The target was a bacterial nucleotidyltransferase.

Target sequence: MSLTCYYQNMINSKTSIEPSAKADIMRILARNIEPHAEILFSYLHGSFLAGDSPKDIDIGVYLSRIPDSPLNYELNLEVALSDAVRILPVDVRVLNSAPLPFQYAVLKDGIPLVVNDEEARCAFQERTIMRYFDFEPFLRRYLEEAFRVAV

Starting binder sequence: SREMRYKLKQAKYDFMQAAYDLVKNNPATEESLERLRELAYEYIKREVEAYKENGIDLDVDEAYDDFVENELPKMLL

Structure prediction before any mutation:
Amino acid sequence: MSLTCYYQNMINSKTSIEPSAKADIMRILARNIEPHAEILFSYLHGSFLAGDSPKDIDIGVYLSRIPDSPLNYELNLEVALSDAVRILPVDVRVLNSAPLPFQYAVLKDGIPLVVNDEEARCAFQERTIMRYFDFEPFLRRYLEEAFRVAV
Amino acid sequence: SREMRYKLKQAKYDFMQAAYDLVKNNPATEESLERLRELAYEYIKREVEAYKENGIDLDVDEAYDDFVENELPKMLL
């Protein structure tokens, strides 16, 4: 989460989304992601899945190769998807180079949206889960000690 | 704006990568814990600066406190 969320909470700008509207949004996203042959698989994650009033739609994408500028790839895709959805902005993250805890959070709390290569998705899932459980106790200790974050 | 969005994403990614590298490569000493706090604060300053360049004036310390209390665990755990 970023300062964007802090700013929106401060001004109390939230949108309530009906379950049938969520299903329509997911269909629009899938239709617009499917033609991208470079996207091996994608995940929908974040507050859109569980929240009543999500501020945005979070999409993780795993690419056949890491682009020269992952940030510019993300911004271009965000514009295309946001224009297609219209009522909420879309946040895109390239999963290939994302830090391990982020990759795990997407798998834990997200759902597959478009899967063009199921073998690649299964391999990513297995590798990520195995590596995360070795790492999480150390990260949790740091957060607790540096910031007094409750466990 | 695209420029603001780029800056916000870059700031977030730089922080997450630096935080994970720090945790992965260092024991939890007083020095490394202080470094993690500095990384988090510098991240929030970068975001506040990006918003300010686009006409939105936010208080850095309030934004930092809110980040630590409400967003940091979600971002890293």
């Amino acid at each position: 989460m970023s300062l964007t969320c802090y700013y929106q909470n401060m001004i109390n700008s939230k949108t309530s989304i009906e379950p049938s509207a969520k299903a329509d949004i997911m269909r629009i996203l899938a239709r617009n992601i499917e033609p991208h042959a470079e996207i091996l698989f994608s995940y929908l994650h974040g507050s859109f899945l569980a929240g009543d009033s999500p501020k945005d739609i979070d999409i993780g994408v795993y690419l056949s190769r890491i682009p020269d500028s992952p940030l510019n790839y993300e911004l271009n895709l965000e514009v295309a998807l946001s224009d297609a959805v219209r009522i909420l902005p879309v946040d895109v993250r390239v999963l290939n180079s994302a830090p391990l805890p982020f990759q795990y959070a997407v798998l834990k709390d997200g759902i597959p949206l478009v899967v063009n290569d199921e073998e690649a998705r299964c391999a990513f899932q297995e590798r990520t889960i195995m590596r995360y459980f070795d790492f999480e106790p150390f990260l949790r200790r740091y957060l607790e000690e540096a910031f007094r974050v409750a466990v | 704006s695209r420029e603001m969005r780029y800056k916000l994403k870059q700031a977030k990614y730089d922080f997450m990568q630096a935080a994970y590298d720090l945790v992965k490569n260092n024991p939890a000493t007083e020095e490394s814990l202080e470094r993690l706090r500095e990384l988090a604060y510098e991240y929030i300053k970068r975001e506040v600066e990006a918003y300010k360049e686009n006409g939105i004036d936010l208080d850095v310390d309030e934004a930092y406190d809110d980040f630590v209390e409400n967003e940091l665990p979600k971002m890293l755990l």

All structures and binding changes were computed predictions, not measurements.

## Candidate 1

Val23→Ile enlarged a residue in the binder's first helix that lay against target Phe135, Phe138, Leu139 and Tyr142. The replacement left the predicted interaction essentially unchanged, and the starting design remained the running best. Ile23 kept only Leu139 and Tyr142, so its extra carbon apparently added no useful packing.

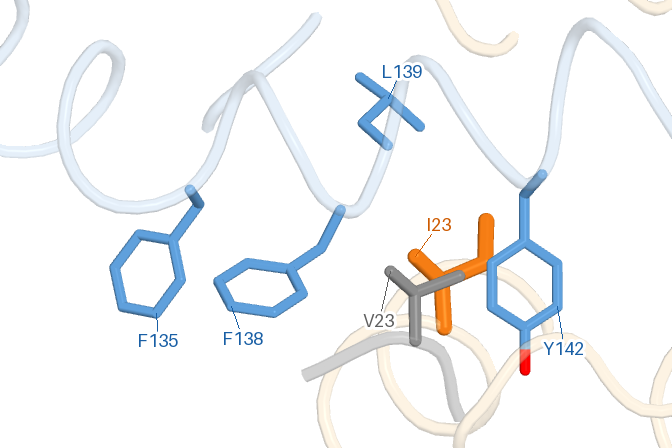
Val23→Ile near target Phe135, Phe138, Leu139 and Tyr142, with the old side chain gray, the new one orange and target residues blue. Throughout, dashed lines are the polar contacts of just the one model drawn; the text follows the consensus of the predictions, so the two can differ.

## Candidate 2

Tyr6→Phe removed the hydroxyl from a first-helix ring resting on target Leu71 and Leu75. Carrying it, the binder was predicted to bind like the running best, which was retained. Phe6 met both leucines, suggesting that this nonpolar patch had no need of the hydroxyl.

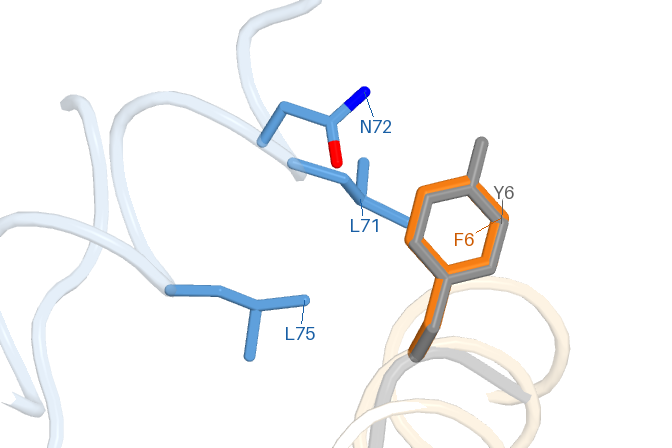
Tyr6→Phe with target Leu71, Asn72 and Leu75.

## Candidate 3

Ala28→Tyr + Leu36→Trp changed a loop residue and a second-helix residue. Both had touched target Tyr142, and Leu36 also met Phe147. The pair made little difference to modelled binding and was not kept. Tyr28 additionally reached target Arg141 and Glu145, while Trp36 exchanged Phe147 for Leu143 and Ala146. Losses nearby, including binder Pro27's backbone hydrogen bond to target Tyr142, may have offset these gains.

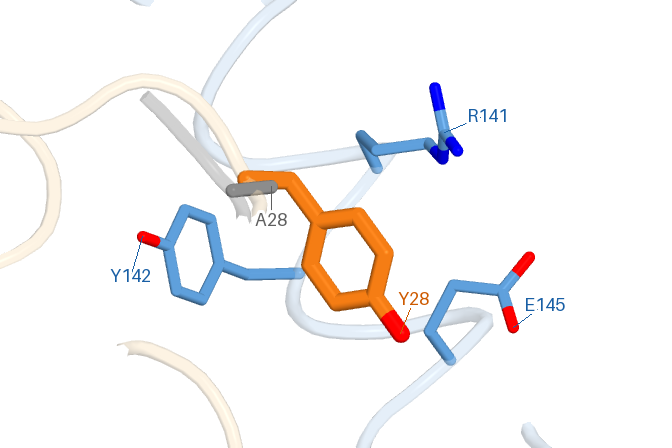
Ala28→Tyr with target Arg141, Tyr142 and Glu145.

## Candidate 4

Glu47→Arg + Glu71→Gln removed two negative charges. Glu47, in the second helix, had contacted target Leu3, while Glu71, in the third, only grazed Met1 and Cys5. The pair weakened the predicted interaction and was dropped. Neither new residue held a steady contact, and binder Leu58 and Asp66 lost target Tyr6. The altered charge may have unsettled packing near the target's N-terminus.

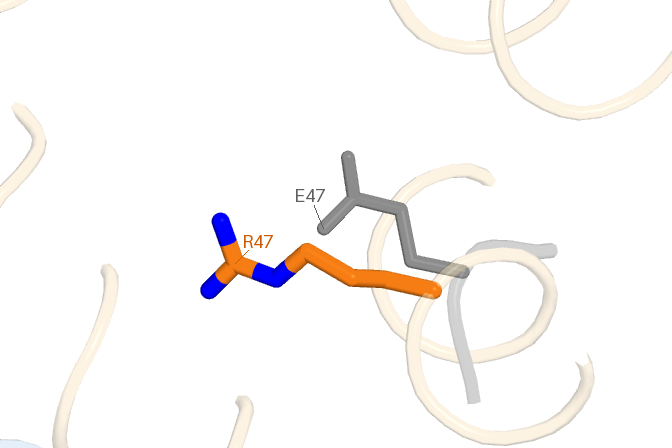
Glu47→Arg, with the old binder laid onto the new pose and no target residue close enough to draw.

## Candidate 5

Leu33→Phe + Val68→Ile enlarged two hydrophobic residues. Leu33, in the second helix, had met target Tyr142, Glu145 and Ala146, and Val68, in the third, had met Phe147. With both, the binder was expected to bind about as well as the running best, which stood. Each kept the same partners, suggesting room for extra bulk but little benefit from it.

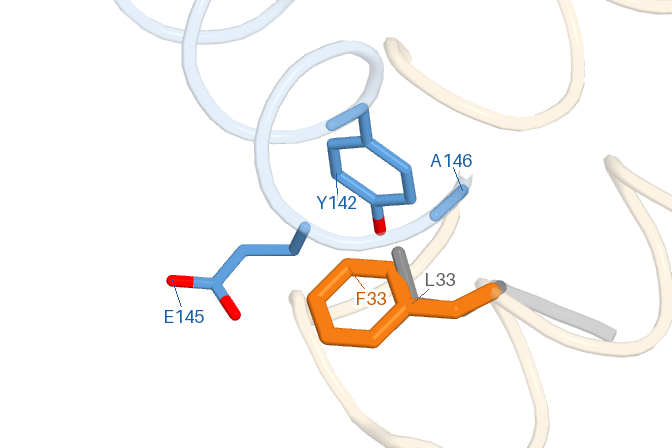
Leu33→Phe with target Tyr142, Glu145 and Ala146.

## Candidate 6

Lys9→Tyr + Tyr43→Trp altered the first and second helices. Lys9 had formed salt bridges with target Glu74, Glu78 and Asp91, hydrogen-bonded to the Val92 backbone and leaned on Leu71 and Leu75. Tyr43 had only brushed target Met1 and Leu3. The pair made predicted binding far worse and was discarded. No reliable bound structure emerged. Losing a positive charge within an acidic cluster was a plausible cause, although Trp43 could also have contributed.

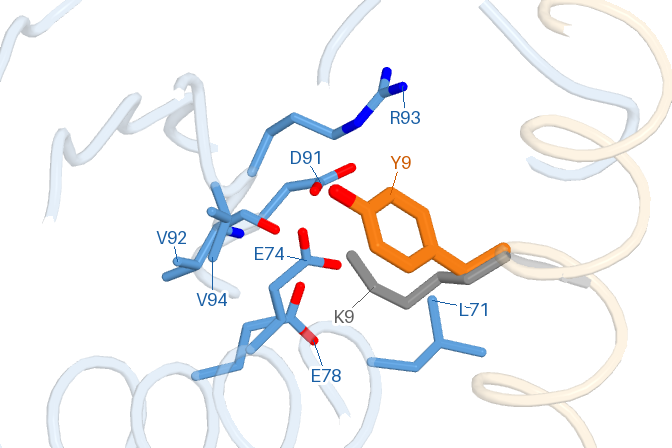
Lys9→Tyr, laid onto the earlier design's pose, with target Leu71, Glu74, Glu78, Asp91, Val92, Arg93 and Val94.

## Candidate 7

Glu47→Asn + Glu71→Phe revisited the two glutamates near target Leu3, Met1 and Cys5. The modelled interaction weakened, and the pair was rejected. Neither new side chain engaged the target consistently, and binder Tyr51 and Ile56 lost target Tyr7. As in candidate 4, looser packing at this end may have been responsible.

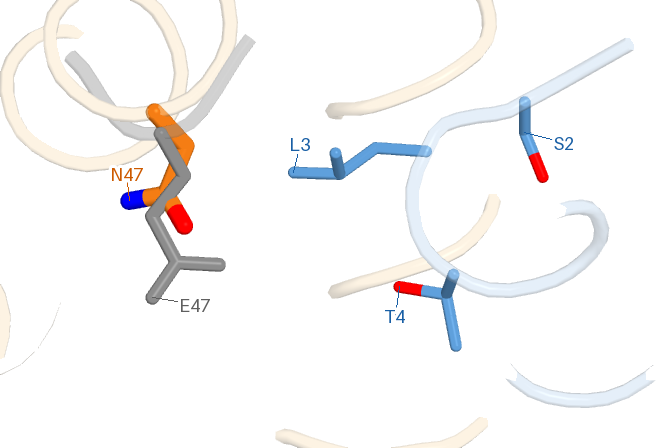
Glu47→Asn with target Ser2, Leu3 and Thr4.

## Candidate 8

Arg5→Phe + Leu36→Asn replaced a first-helix arginine that touched target Leu75 and formed salt bridges with Glu78 and Asp91, along with the leucine against target Tyr142 and Phe147. Carrying both, the binder was predicted to bind far worse than the running best, and neither was kept. Phe5 lost the salt bridges and scarcely reached Leu75. Asn36 hydrogen-bonded to Tyr142 but lost Phe147. Either a ring facing acids or an amide amid aromatic packing could have explained the decline.

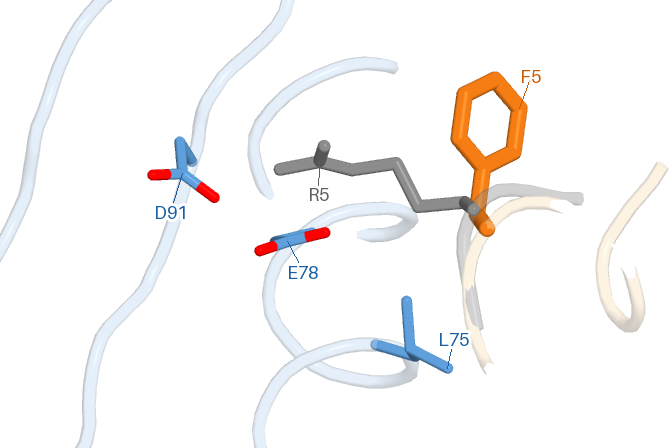
Arg5→Phe with target Leu75, Glu78 and Asp91.

## Candidate 9

Ala28→Val + Ser32→Arg enlarged two residues touching target Tyr142, to which Ser32, in the second helix, also hydrogen-bonded. The pair made computed binding worse and was set aside. Val28 kept its contact, but Arg32 hardly met Tyr142, and the backbone hydrogen bonds from binder Asn26 and Pro27 to that tyrosine disappeared. The two larger side chains may have displaced the loop.

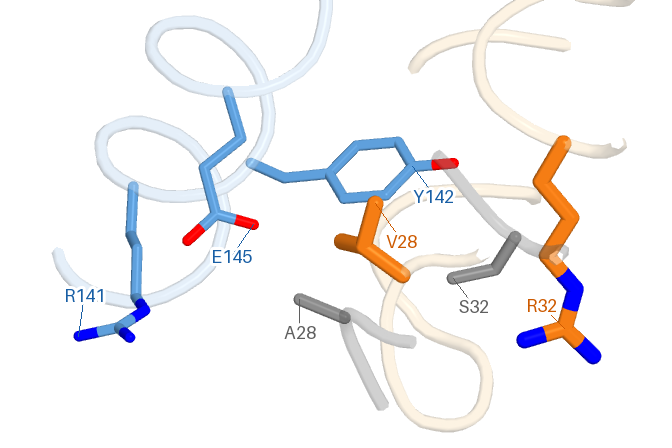
Ala28→Val + Ser32→Arg with target Arg141, Tyr142 and Glu145.

## Candidate 10

Ala28→Pro + Glu47→Met changed the binder's contacts with target Tyr142 and Leu3, respectively. The predicted interaction stayed about the same, as did the running best. Pro28 added target Arg141, while Met47 had no lasting partner. Binder Leu58 lost target Tyr6 and Met10, as in candidate 4, so those losses alone probably did not explain that earlier decline.

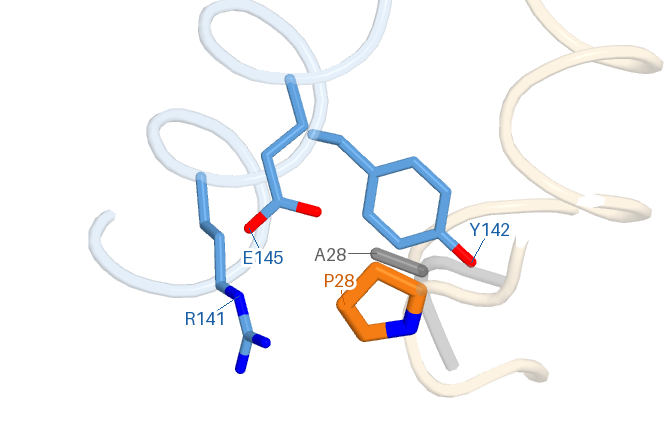
Ala28→Pro with target Arg141, Tyr142 and Glu145.

## Candidate 11

Arg2→Ala + Glu47→Gln removed a first-helix arginine that hydrogen-bonded to target Asn72 and Asn76 and touched Leu75, along with the glutamate beside target Leu3. This binder was expected to bind like the running best and was not adopted. Neither new residue made a stable contact, so both originals appeared dispensable. That cast suspicion on the Glu71 replacements in candidates 4 and 7, though none was tested alone.

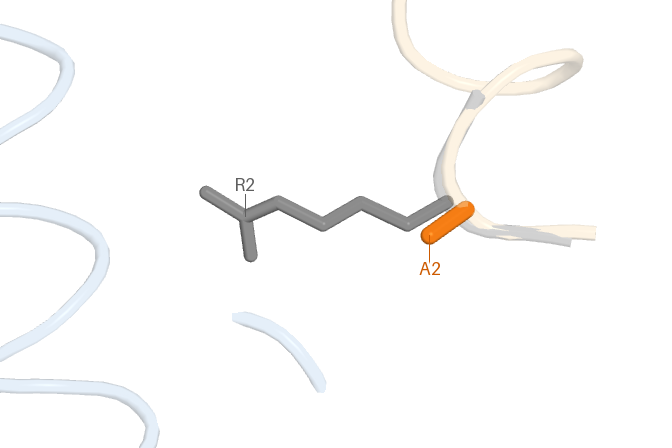
Arg2→Ala, with the old binder laid onto the new pose and no target residue near enough to show.

## Candidate 12

Met16→Glu + Val23→Ile changed two first-helix residues. Met16 had touched target Phe102, and Val23 the patch of Phe135, Phe138, Leu139 and Tyr142. The pair made predicted binding better and became the running best. Glu16 formed a salt bridge with target Arg93 and contacted Pro99, while Ile23 met Phe135, Leu139 and Tyr142. Because Val23→Ile alone had made no clear difference, the gain probably came from Glu16 complementing the arginine's charge.

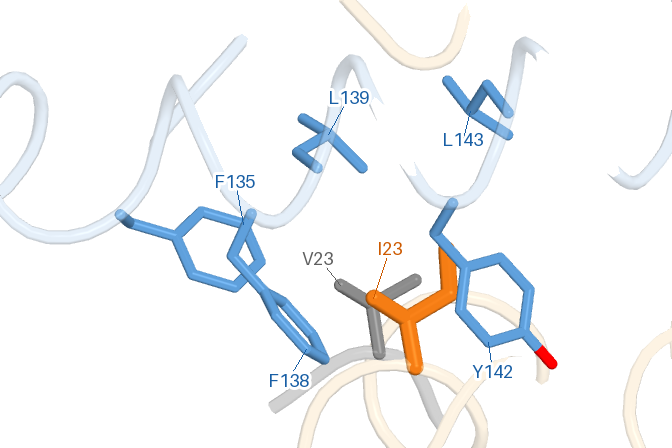
Val23→Ile with target Phe135, Phe138, Leu139, Tyr142 and Leu143.

## Candidate 13

Arg5→His + Leu76→Arg replaced the arginine paired with target Glu78 and Asp91 and a third-helix leucine against target Leu143. The modelled interaction weakened, and both were dropped. His5 kept Leu75 and hydrogen-bonded to Glu78 but formed no salt bridge. Arg76 left Leu143 for target Ala105 and a salt bridge with Asp109. That new pairing apparently did not repay the lost charge and hydrophobic contacts.

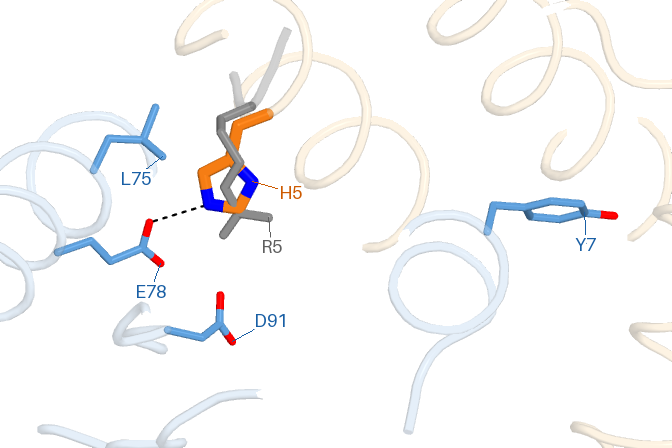
Arg5→His with target Tyr7, Leu75, Glu78 and Asp91.

## Candidate 14

Pro73→Val replaced a third-helix proline that touched target Val149. Carrying it, the binder was predicted to bind better than the running best and took its place. Val73 contacted both Val149 and Val151. The branched side chain probably suited the target's hydrophobic tail, and removing proline may also have regularized the helix.

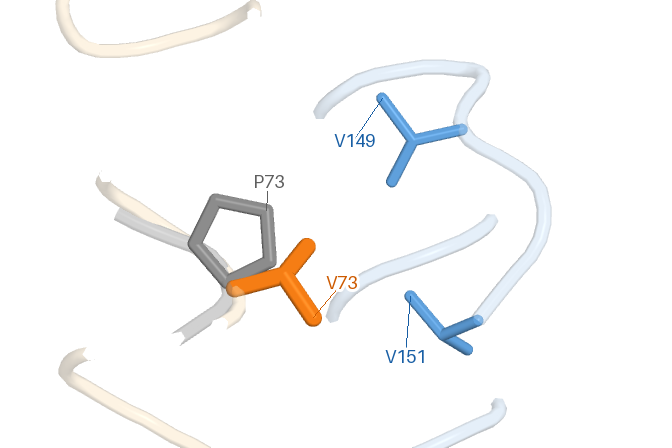
Pro73→Val with target Val149 and Val151.

## Candidate 15

Ala40→Ile enlarged a second-helix residue lying against target Phe147. It made computed binding worse and was rejected. Ile40 lost Phe147 and only skimmed target Val151, while binder Leu36 lost both Tyr142 and Phe147. The small alanine had probably allowed a close approach that isoleucine obstructed.

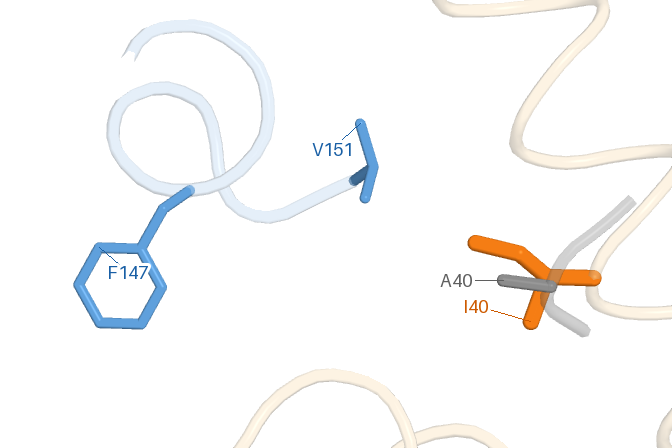
Ala40→Ile with target Phe147 and Val151.

## Candidate 16

Leu33→Ala shortened the side chain that met target Tyr142, Glu145 and Ala146. The predicted interaction was largely unaffected, and the running best was retained. Ala33 touched only Ala146, while binder Ala28 picked up Glu145. With phenylalanine also tolerated, size appeared to matter little here.

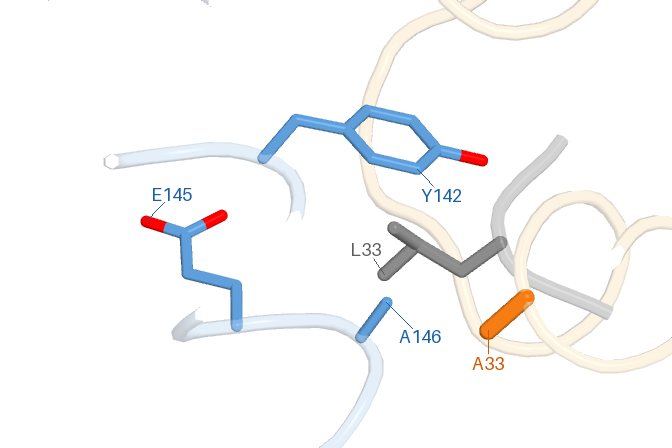
Leu33→Ala with target Tyr142, Glu145 and Ala146.

## Candidate 17

Asp66→Glu lengthened a third-helix acid that touched target Ser2. With it, the binder was expected to bind like the running best, which stayed in place. Glu66 had no persistent contact, and binder Leu58 lost target Leu3 and Tyr6, suggesting that these contacts contributed little.

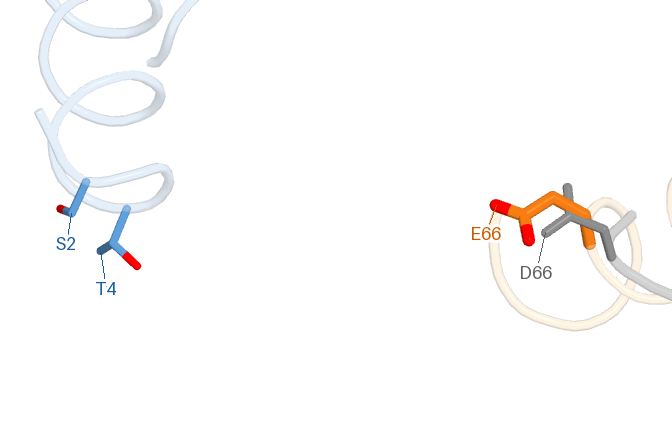
Asp66→Glu with target Ser2 and Thr4.

## Candidate 18

Ile23→Met + Asp57→Gly changed the residue against target Phe135, Phe138, Leu139 and Tyr142, and a loop residue that just reached target Tyr6. The pair made predicted binding worse and was not kept. Met23 gained Leu143 but lost both phenylalanines, and Gly57 made no regular contact. Since Ile23 had lost the same rings without penalty in candidate 1, the contacts did not settle the cause. Greater flexibility at either position was possible.

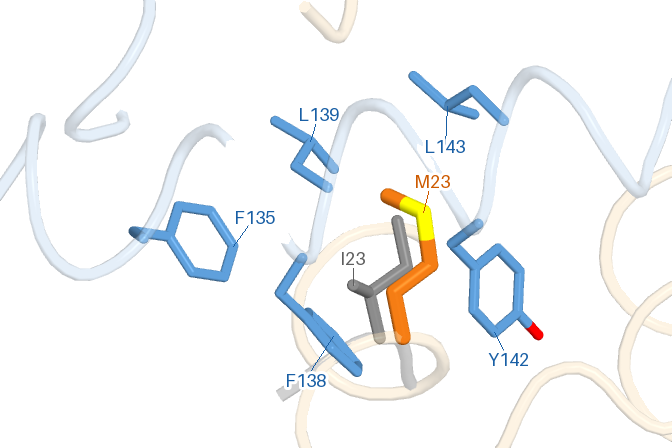
Ile23→Met with target Phe135, Phe138, Leu139, Tyr142 and Leu143.

## What the predictions favored

Candidate 14 was the best overall, carrying Met16→Glu + Val23→Ile + Pro73→Val. Its modelled interface was confident, and it was predicted to bind far better than the starting design.

Final binder sequence: SREMRYKLKQAKYDFEQAAYDLIKNNPATEESLERLRELAYEYIKREVEAYKENGIDLDVDEAYDDFVENELVKMLL

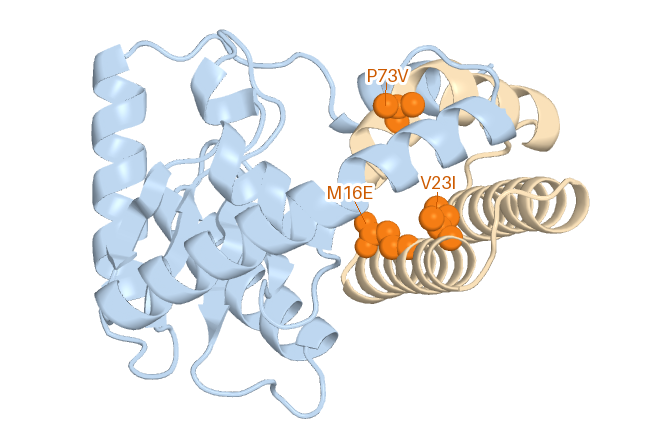
The final complex, with the target pale blue, the binder pale orange and the side chains that differ from the start as orange spheres.

The predictions favored matching charges along the binder's first helix: Arg5 and Lys9 facing the target's Glu74, Glu78 and Asp91 cluster, and Glu16 facing target Arg93. The support for Arg5 and Lys9 came only from paired replacements.

Elsewhere they favored well-fitted hydrophobic side chains. These were an aromatic ring at binder position 6 against target Leu71 and Leu75, valine or isoleucine at 23 against the Phe135–Tyr142 patch, a large nonpolar residue at 36 beside target Tyr142, a small alanine at 40 against target Phe147, and valine at 73 against target Val149 and Val151. Binder positions 2, 28, 33, 47 and 66 each tolerated at least one replacement.

The clearest change to avoid was added bulk at binder position 40. Less certainly, because each came with a second replacement, the predictions disfavored losing the positive charge at 5 or 9, placing polar residues at 36 or 76, and replacing Ser32 or Glu71.